# Reading a nanobody interface, one edit at a time

One phenylalanine gives this site its character: it sits on a helix, greasy and within the binder's reach, with positively charged arginines close by. The target is a PilT protein domain protein from Bacteria, and the binder is a nanobody, which makes contact mainly through three loops, CDR1, CDR2 and CDR3. Every structure and every effect on binding described here was computed by a structure prediction model; none was measured in a laboratory.

Target: MTEKVFIDSGIFIAYLNKRDRWHQQALYLFQEKNIQPYTSELVLSETYSWFLHQAGEEIARQFRLFVHAIPKLKILFSTVDAQVATEAMLDRHRGSKLTYVDAASLALLEAQKIQTVWSTDYHLSLTGRKIKPVK

Starting nanobody: QVQLVESGGGLVQPGGSLRLSCAASRSEFILPNMGWYRQAPGKERESVASHIVLEPPKYADSVKGRFTISRDNAKNTVYLQMNSLKPEDTAVYYCTTWDPFYGRRSWGQGTQVTVSS

Backbone model:
């Protein structure tokens, strides 16, 4: 059966940046078979902004191209219900320094019943989902 | 700006083999699109092979089964293995990367491949 996985900003960054400490692990994750990859427009927005600020517009465009090359990637867009769930997630986890994007990701994981997250940020394990890569 | 440097061209007899290399310099980041074009004397530049990370390679019909593109992402290097070479493969071979959002290609300076009996 195909496993649903949610891809967070840190994994996109780690894949494309050869000097990222998680680079090799990100390469291995994208070799996994029988997955249904998801991400969100908010994650893509955050990640594009990171590349633009840290590496310039040309590299930010390479990120956009990479996203289009990911087979079967489903991009989840914010709805009114998703926004309500995101704000509830922020309230539930006060004091954890949860960003809006991370809260939205946690809410989407619940709504889409996604049990595995590709991320380098432990905040995305706050609701008990499995995080890859480990360590 | 990314600089592309080809190597591995030369003179070879029909039926022979060559391996071309293209290194992308001045980038800490993986380039998702890399590929090869060629231009024979008096002809327009044509696509030979292309590869986008995470996707299968694509080939021109004239080289399928004889040429194989591969890449080493850690080095931002793409290779073209050319087997069973024919005189009609004689051309300058150019490494390229492209940005489909701007419709732009970056090109190397090219490497000459000559297949001559």

Residues are numbered sequentially along each chain. The phenylalanine is target F66. In the starting model, binder residues P32 (CDR1), V53 and L54 (CDR2) all rested against it. Elsewhere, binder F29 contacted target L16, N17, F51, A55 and I59, while binder D99 (CDR3) formed a salt bridge with target R61. Each variant below was built on the best design so far, called the reference.

Variant 1. The edit was F to V at position 29, in CDR1. On this prediction, it would make binding much weaker. The reference F29 touched target L16, N17, F51, A55 and I59; with V29 the model could not place the binder with confidence. Valine is smaller and not aromatic, so it probably fills this pocket poorly. The reference kept F29.

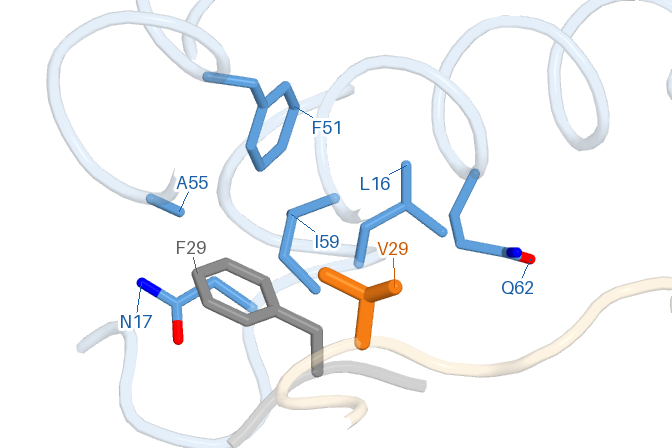
F to V at binder position 29, with the old side chain gray, the new one orange and target residues including L16, F51, A55 and I59 blue. These views use one predicted model apiece and draw its polar contacts as dashes; the text counts only contacts that most of the models share.

Variant 2. Three edits came together: E to R at position 28, N to S at position 33 and L to M at position 54. Model output for the set: impaired binding to the target. R28 kept its backbone bond to target K18 and its contact with target R19, but the salt bridge E28 had made with R19 was gone, as expected when like charges meet. S33 had only marginal contact with target Q62 and L65. M54 stayed against F30 and F66 but exchanged I70 for P71. The separate contributions cannot be told apart, and none of the edits was kept.

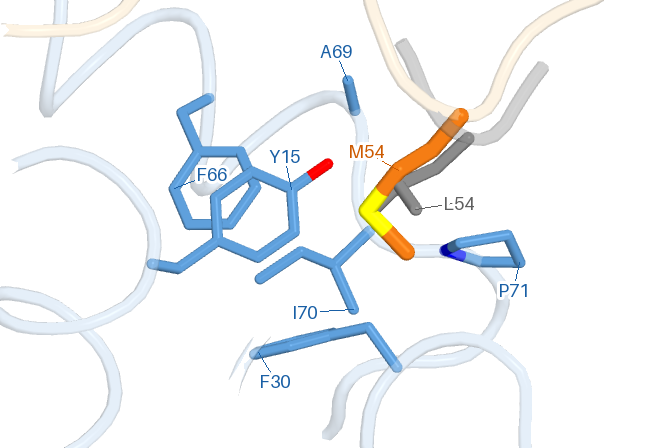
L to M at binder position 54, near target F30, F66, I70 and P71.

Variant 3. The edit was P to D at position 32, in CDR1. After it, the binder was predicted to show a large loss in affinity relative to the running best. P32 had rested on target Q62, L65 and F66, and D32 left the model without a reliable placement. A negative charge is likely a poor match for the greasy L65 and F66. P32 remained in the reference.

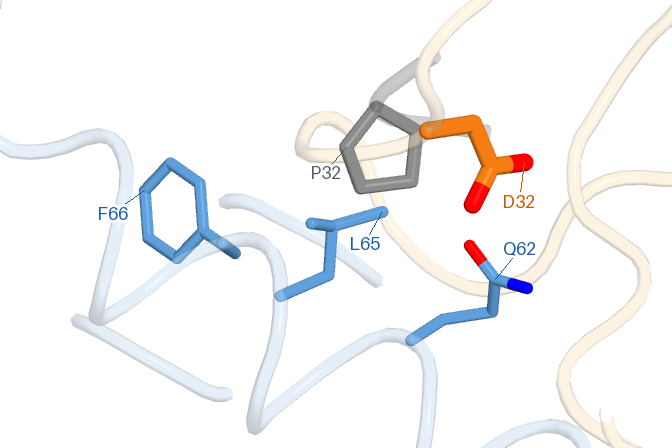
P to D at binder position 32, laid onto the earlier design's pose, with target Q62, L65 and F66.

Variant 4. The edit was Y to K at position 102, in CDR3. With it applied, binding to the target was presumably reduced. Y102 had lain against target R61, whereas K102 made only slight contact there. Lysine and arginine are both positively charged, so repulsion may have contributed. Y102 stayed.

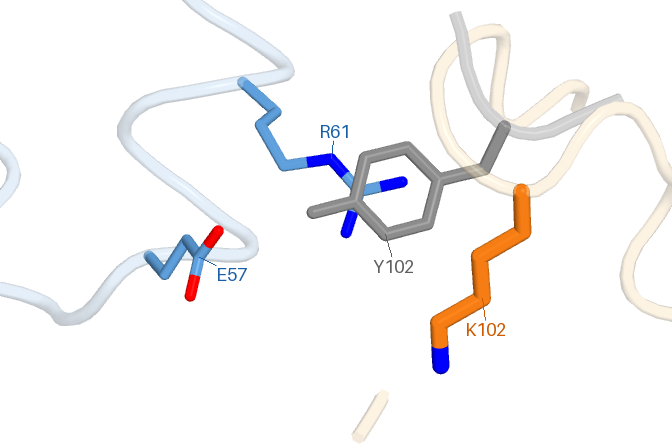
Y to K at binder position 102, with target E57 and R61.

Variant 5. The edit was P to V at position 32. On this prediction, it would make binding stronger. V32 kept all three of proline's contacts, with target Q62, L65 and F66, and its backbone gained a hydrogen bond to Q62. Proline's ring restricts its backbone, so valine may have made that bond possible while staying greasy. Nearby, L31 gained contact with Q62, while N33 lost L65 and F101 lost R64. V32 was carried forward in a new reference.

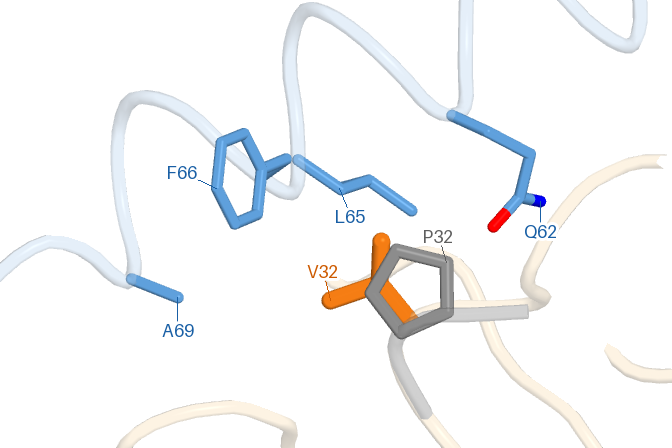
P to V at binder position 32, with target Q62, L65, F66 and A69.

Variant 6. The edit was Y to R at position 102. Model output: impaired binding to the target. In the new reference Y102 touched target R64; R102 held no lasting contact with the target. D99 also lost its salt bridge with R61, and L31 its contact with Q62. New contacts from I30 to H23, E55 to A69 and P100 to E58 evidently did not compensate in the model. A positive side chain is probably unwelcome beside R61 and R64. The reference was unchanged.

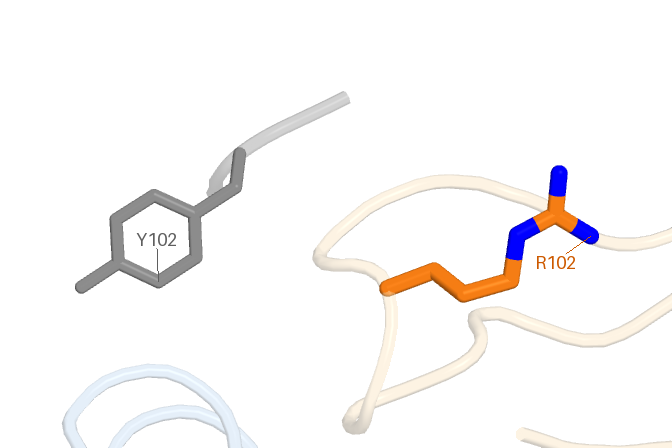
Y to R at binder position 102, with the old binder laid onto the new pose and no target residue close enough to be drawn.

Variant 7. The edit was E to R at position 55, in CDR2. After it, the binder was predicted to show a large loss in affinity relative to the running best. E55 had only grazed target A69, so little direct contact was at stake, yet the model lost confidence in where the binder sat. The contacts do not explain this result. E55 was retained.

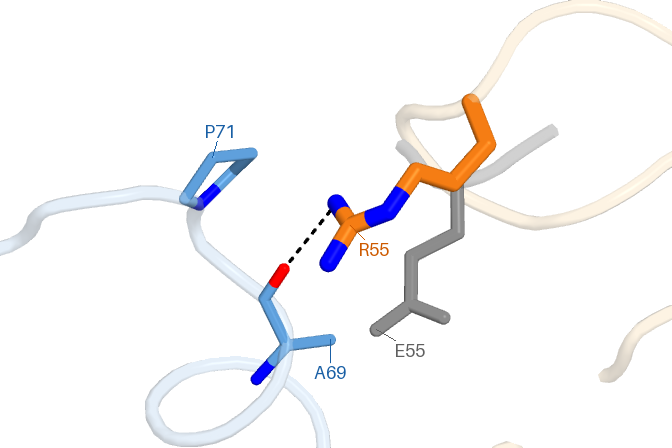
E to R at binder position 55, with target A69 and P71.

Variant 8. Three edits were combined: I to W at position 30, V to I at position 32 and Y to W at position 102. With them applied, binding to the target was presumably much reduced. I30 had touched target Y15 and shared a backbone bond with L16, V32 had covered Q62, L65 and F66, and Y102 had met R64. No dependable placement survived. All three new side chains are larger, which may have strained the fit, but no single edit can be blamed. The reference stood.

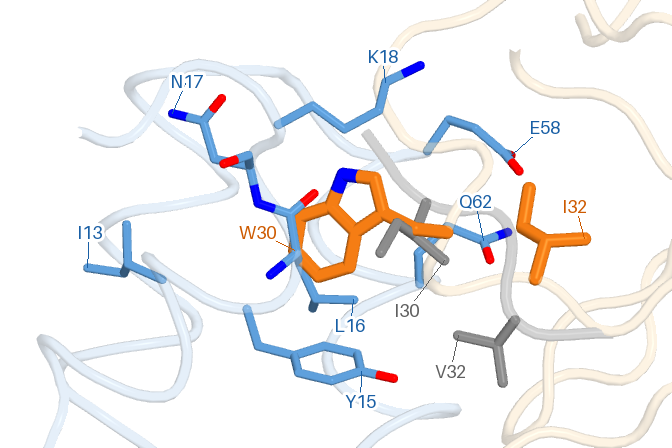
I to W at binder position 30 and V to I at position 32, laid onto the earlier design's pose, near target Y15, L16 and Q62.

Variant 9. Again three edits came together: I to L at position 30, D to A at position 99 and F to Y at position 101. On this prediction, they would make binding much weaker. D99 had formed a salt bridge with target R61 and touched L65, while F101 had rested on L65 and H68. The model gave no trustworthy pose for the variant. Alanine has no charge to pair with R61, a plausible part of the loss, though the set does not isolate it. None of the three was adopted.

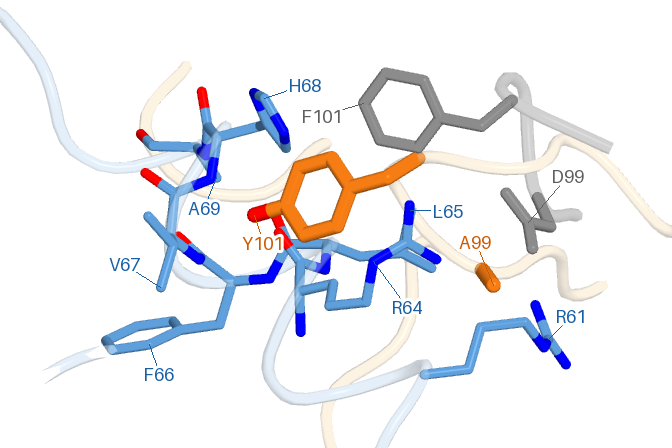
D to A at binder position 99 and F to Y at position 101, laid onto the earlier design's pose, near target R61, L65 and H68.

Variant 10. The edit was V to N at position 53, in CDR2. Model output: impaired binding to the target. V53 had rested on target F66; N53 instead contacted Y15 and hydrogen-bonded to it. F29, I30 and E55 gained contacts with L16, H23 and A69, while L31 lost Q62. Polar asparagine probably suits the neighborhood of F66 less well than greasy valine, even with a new hydrogen bond. V53 stayed in place.

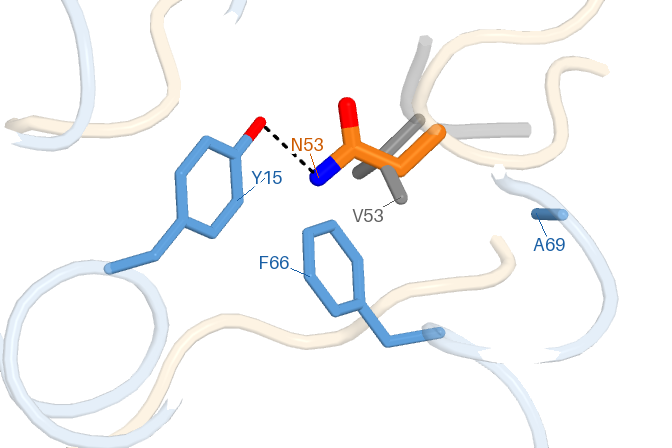
V to N at binder position 53, with target Y15, F66 and A69.

Variant 11. The edit was L to Y at position 31, in CDR1. After it, the binder was predicted to show a gain in affinity over the running best. L31 had touched only target Q62; Y31 touched both Q62 and E58, although V32 no longer packed against Q62. Tyrosine is larger and carries a polar hydroxyl, which probably suits these polar neighbors. Y31 joined V32 in the reference.

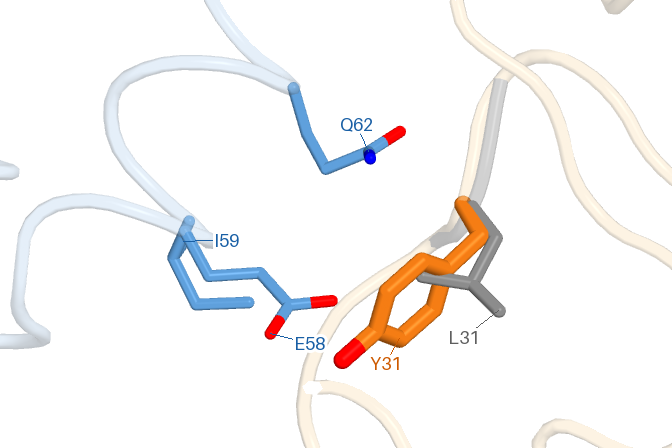
L to Y at binder position 31, with target E58, I59 and Q62.

Variant 12. The edit was F to V at position 29, now tested in the updated reference. With it applied, binding to the target was presumably much reduced. F29 had been resting on target N17, F51, A55 and I59, and V29 again left the model unsure of the pose. The loss of aromatic bulk remains the likeliest reason. F29 was kept.

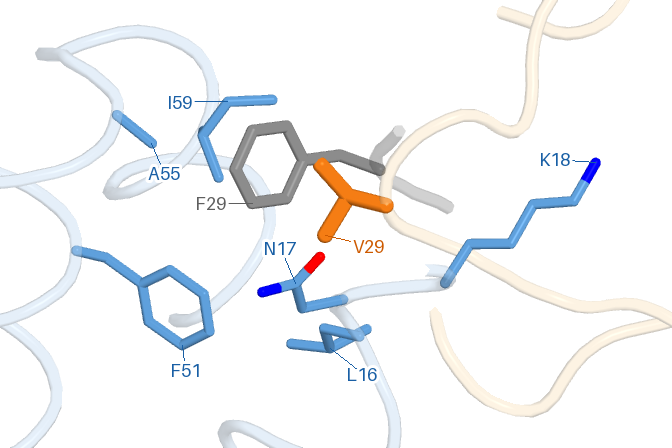
F to V at binder position 29 in the updated reference, with target N17, F51, A55 and I59.

Variant 13. Three edits were made: E to S at position 28, L to V at position 54 and Y to R at position 102. On this prediction, they would make binding much weaker. S28 kept the contacts of E28 with target K18 and R19, and V54 kept Y15, F30, F66 and I70 while adding A69. R102, however, lost Y102's contact with R61. Y31 also lost E58, and F101 lost L65 and H68, despite small gains around K18 and Q62. Like charges near R61 may be the main problem, but the combination cannot prove it. The reference did not change.

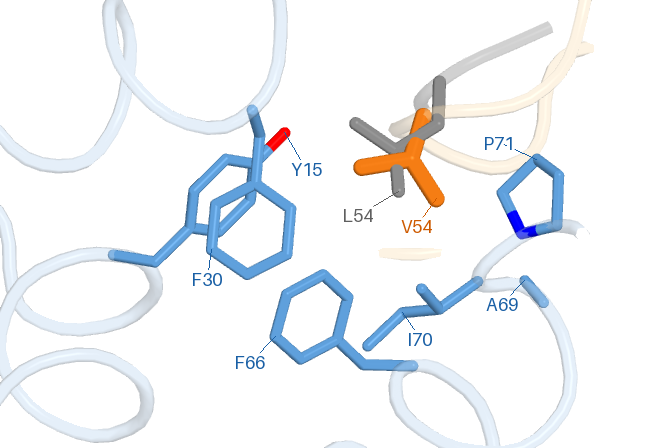
L to V at binder position 54, with target Y15, F30, F66, A69 and I70.

Variant 14. Three edits were made: L to V at position 54, E to R at position 55 and W to Y at position 98. Model output for the set: improved binding to the target. V54 still touched target Y15, F30 and F66, trading I70 for A69. R55 packed on A69, and its side chain hydrogen-bonded to that residue's backbone, where E55 had held no steady contact. Position 98, in CDR3, only brushed L65 before and after. V32 regained Q62, V53 gained Y15, and R104 no longer sat near the like-charged R61. The new reach of R55 may have helped, but credit cannot be divided. All three edits entered the reference.

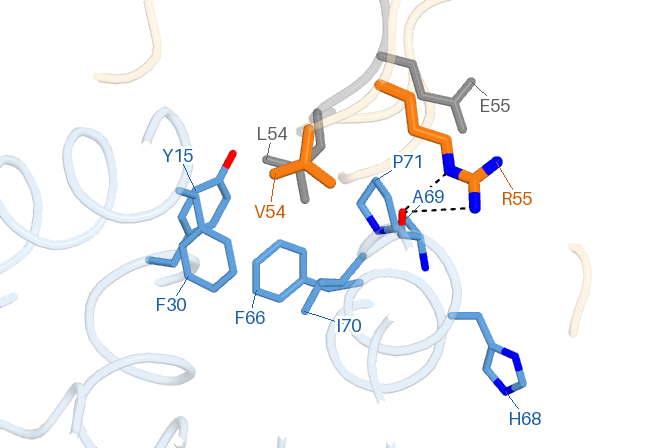
L to V at binder position 54 and E to R at position 55, with target Y15, F30, F66 and A69.

Variant 15. The edit was Y to R at position 102. After it, the binder was predicted to show a large loss in affinity relative to the running best. R102 still lay against target R61, as Y102 had, but now placed like charge beside it. I30 and N73 gained contact with K18, while Y31 lost I59. Repulsion between the two arginines is the likely cost. Y102 was retained.

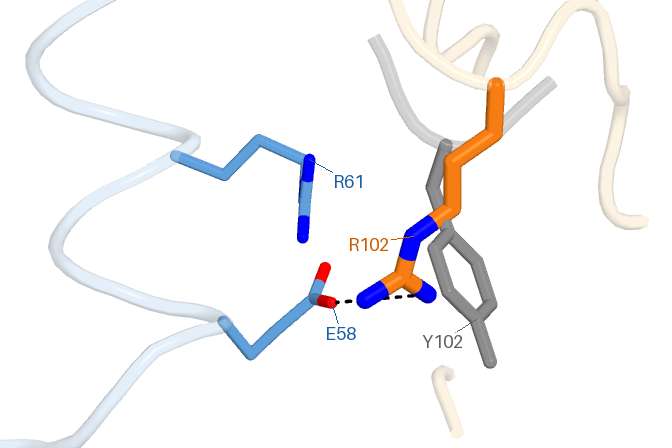
Y to R at binder position 102, with target E58 and R61.

The overall best was therefore the reference set by variant 14. It carries L31Y, P32V, L54V, E55R and W98Y, and its binding was predicted to be much stronger than the starting design's. The model was confident of its interface.

Final nanobody: QVQLVESGGGLVQPGGSLRLSCAASRSEFIYVNMGWYRQAPGKERESVASHIVVRPPKYADSVKGRFTISRDNAKNTVYLQMNSLKPEDTAVYYCTTYDPFYGRRSWGQGTQVTVSS

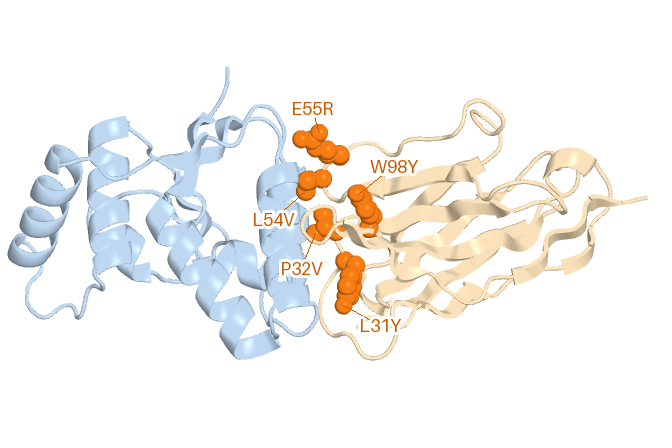
The whole final complex, with the target pale blue, the binder pale orange and the side chains that differ from the start shown as orange spheres.

What does this target want from a binder? The predictions favor a large aromatic side chain at position 29, against target F51, A55 and I59; valine failed there twice. At position 31 they favor tyrosine over leucine, beside E58 and Q62. At position 32 they favor valine, which covers L65 and F66 and bonds to Q62 through its backbone; proline did less well and aspartate much worse.

In CDR2, a greasy residue at position 53 suits F66 better than asparagine. Valine at position 54 also fits the greasy patch, though it was tried only alongside other edits. Arginine at position 55 depends on its setting: alone in an earlier reference it was predicted to do great harm, yet it belonged to the set that helped later.

In CDR3, tyrosine at position 102 is favored beside R61, and lysine or arginine there is best avoided. Aspartate at position 99 offers R61 an opposite charge and seems worth keeping, although its removal was never tested alone. Overall, the predictions favor greasy side chains around F66, aromatic ones at positions 29 and 31, and no added positive charge at position 102.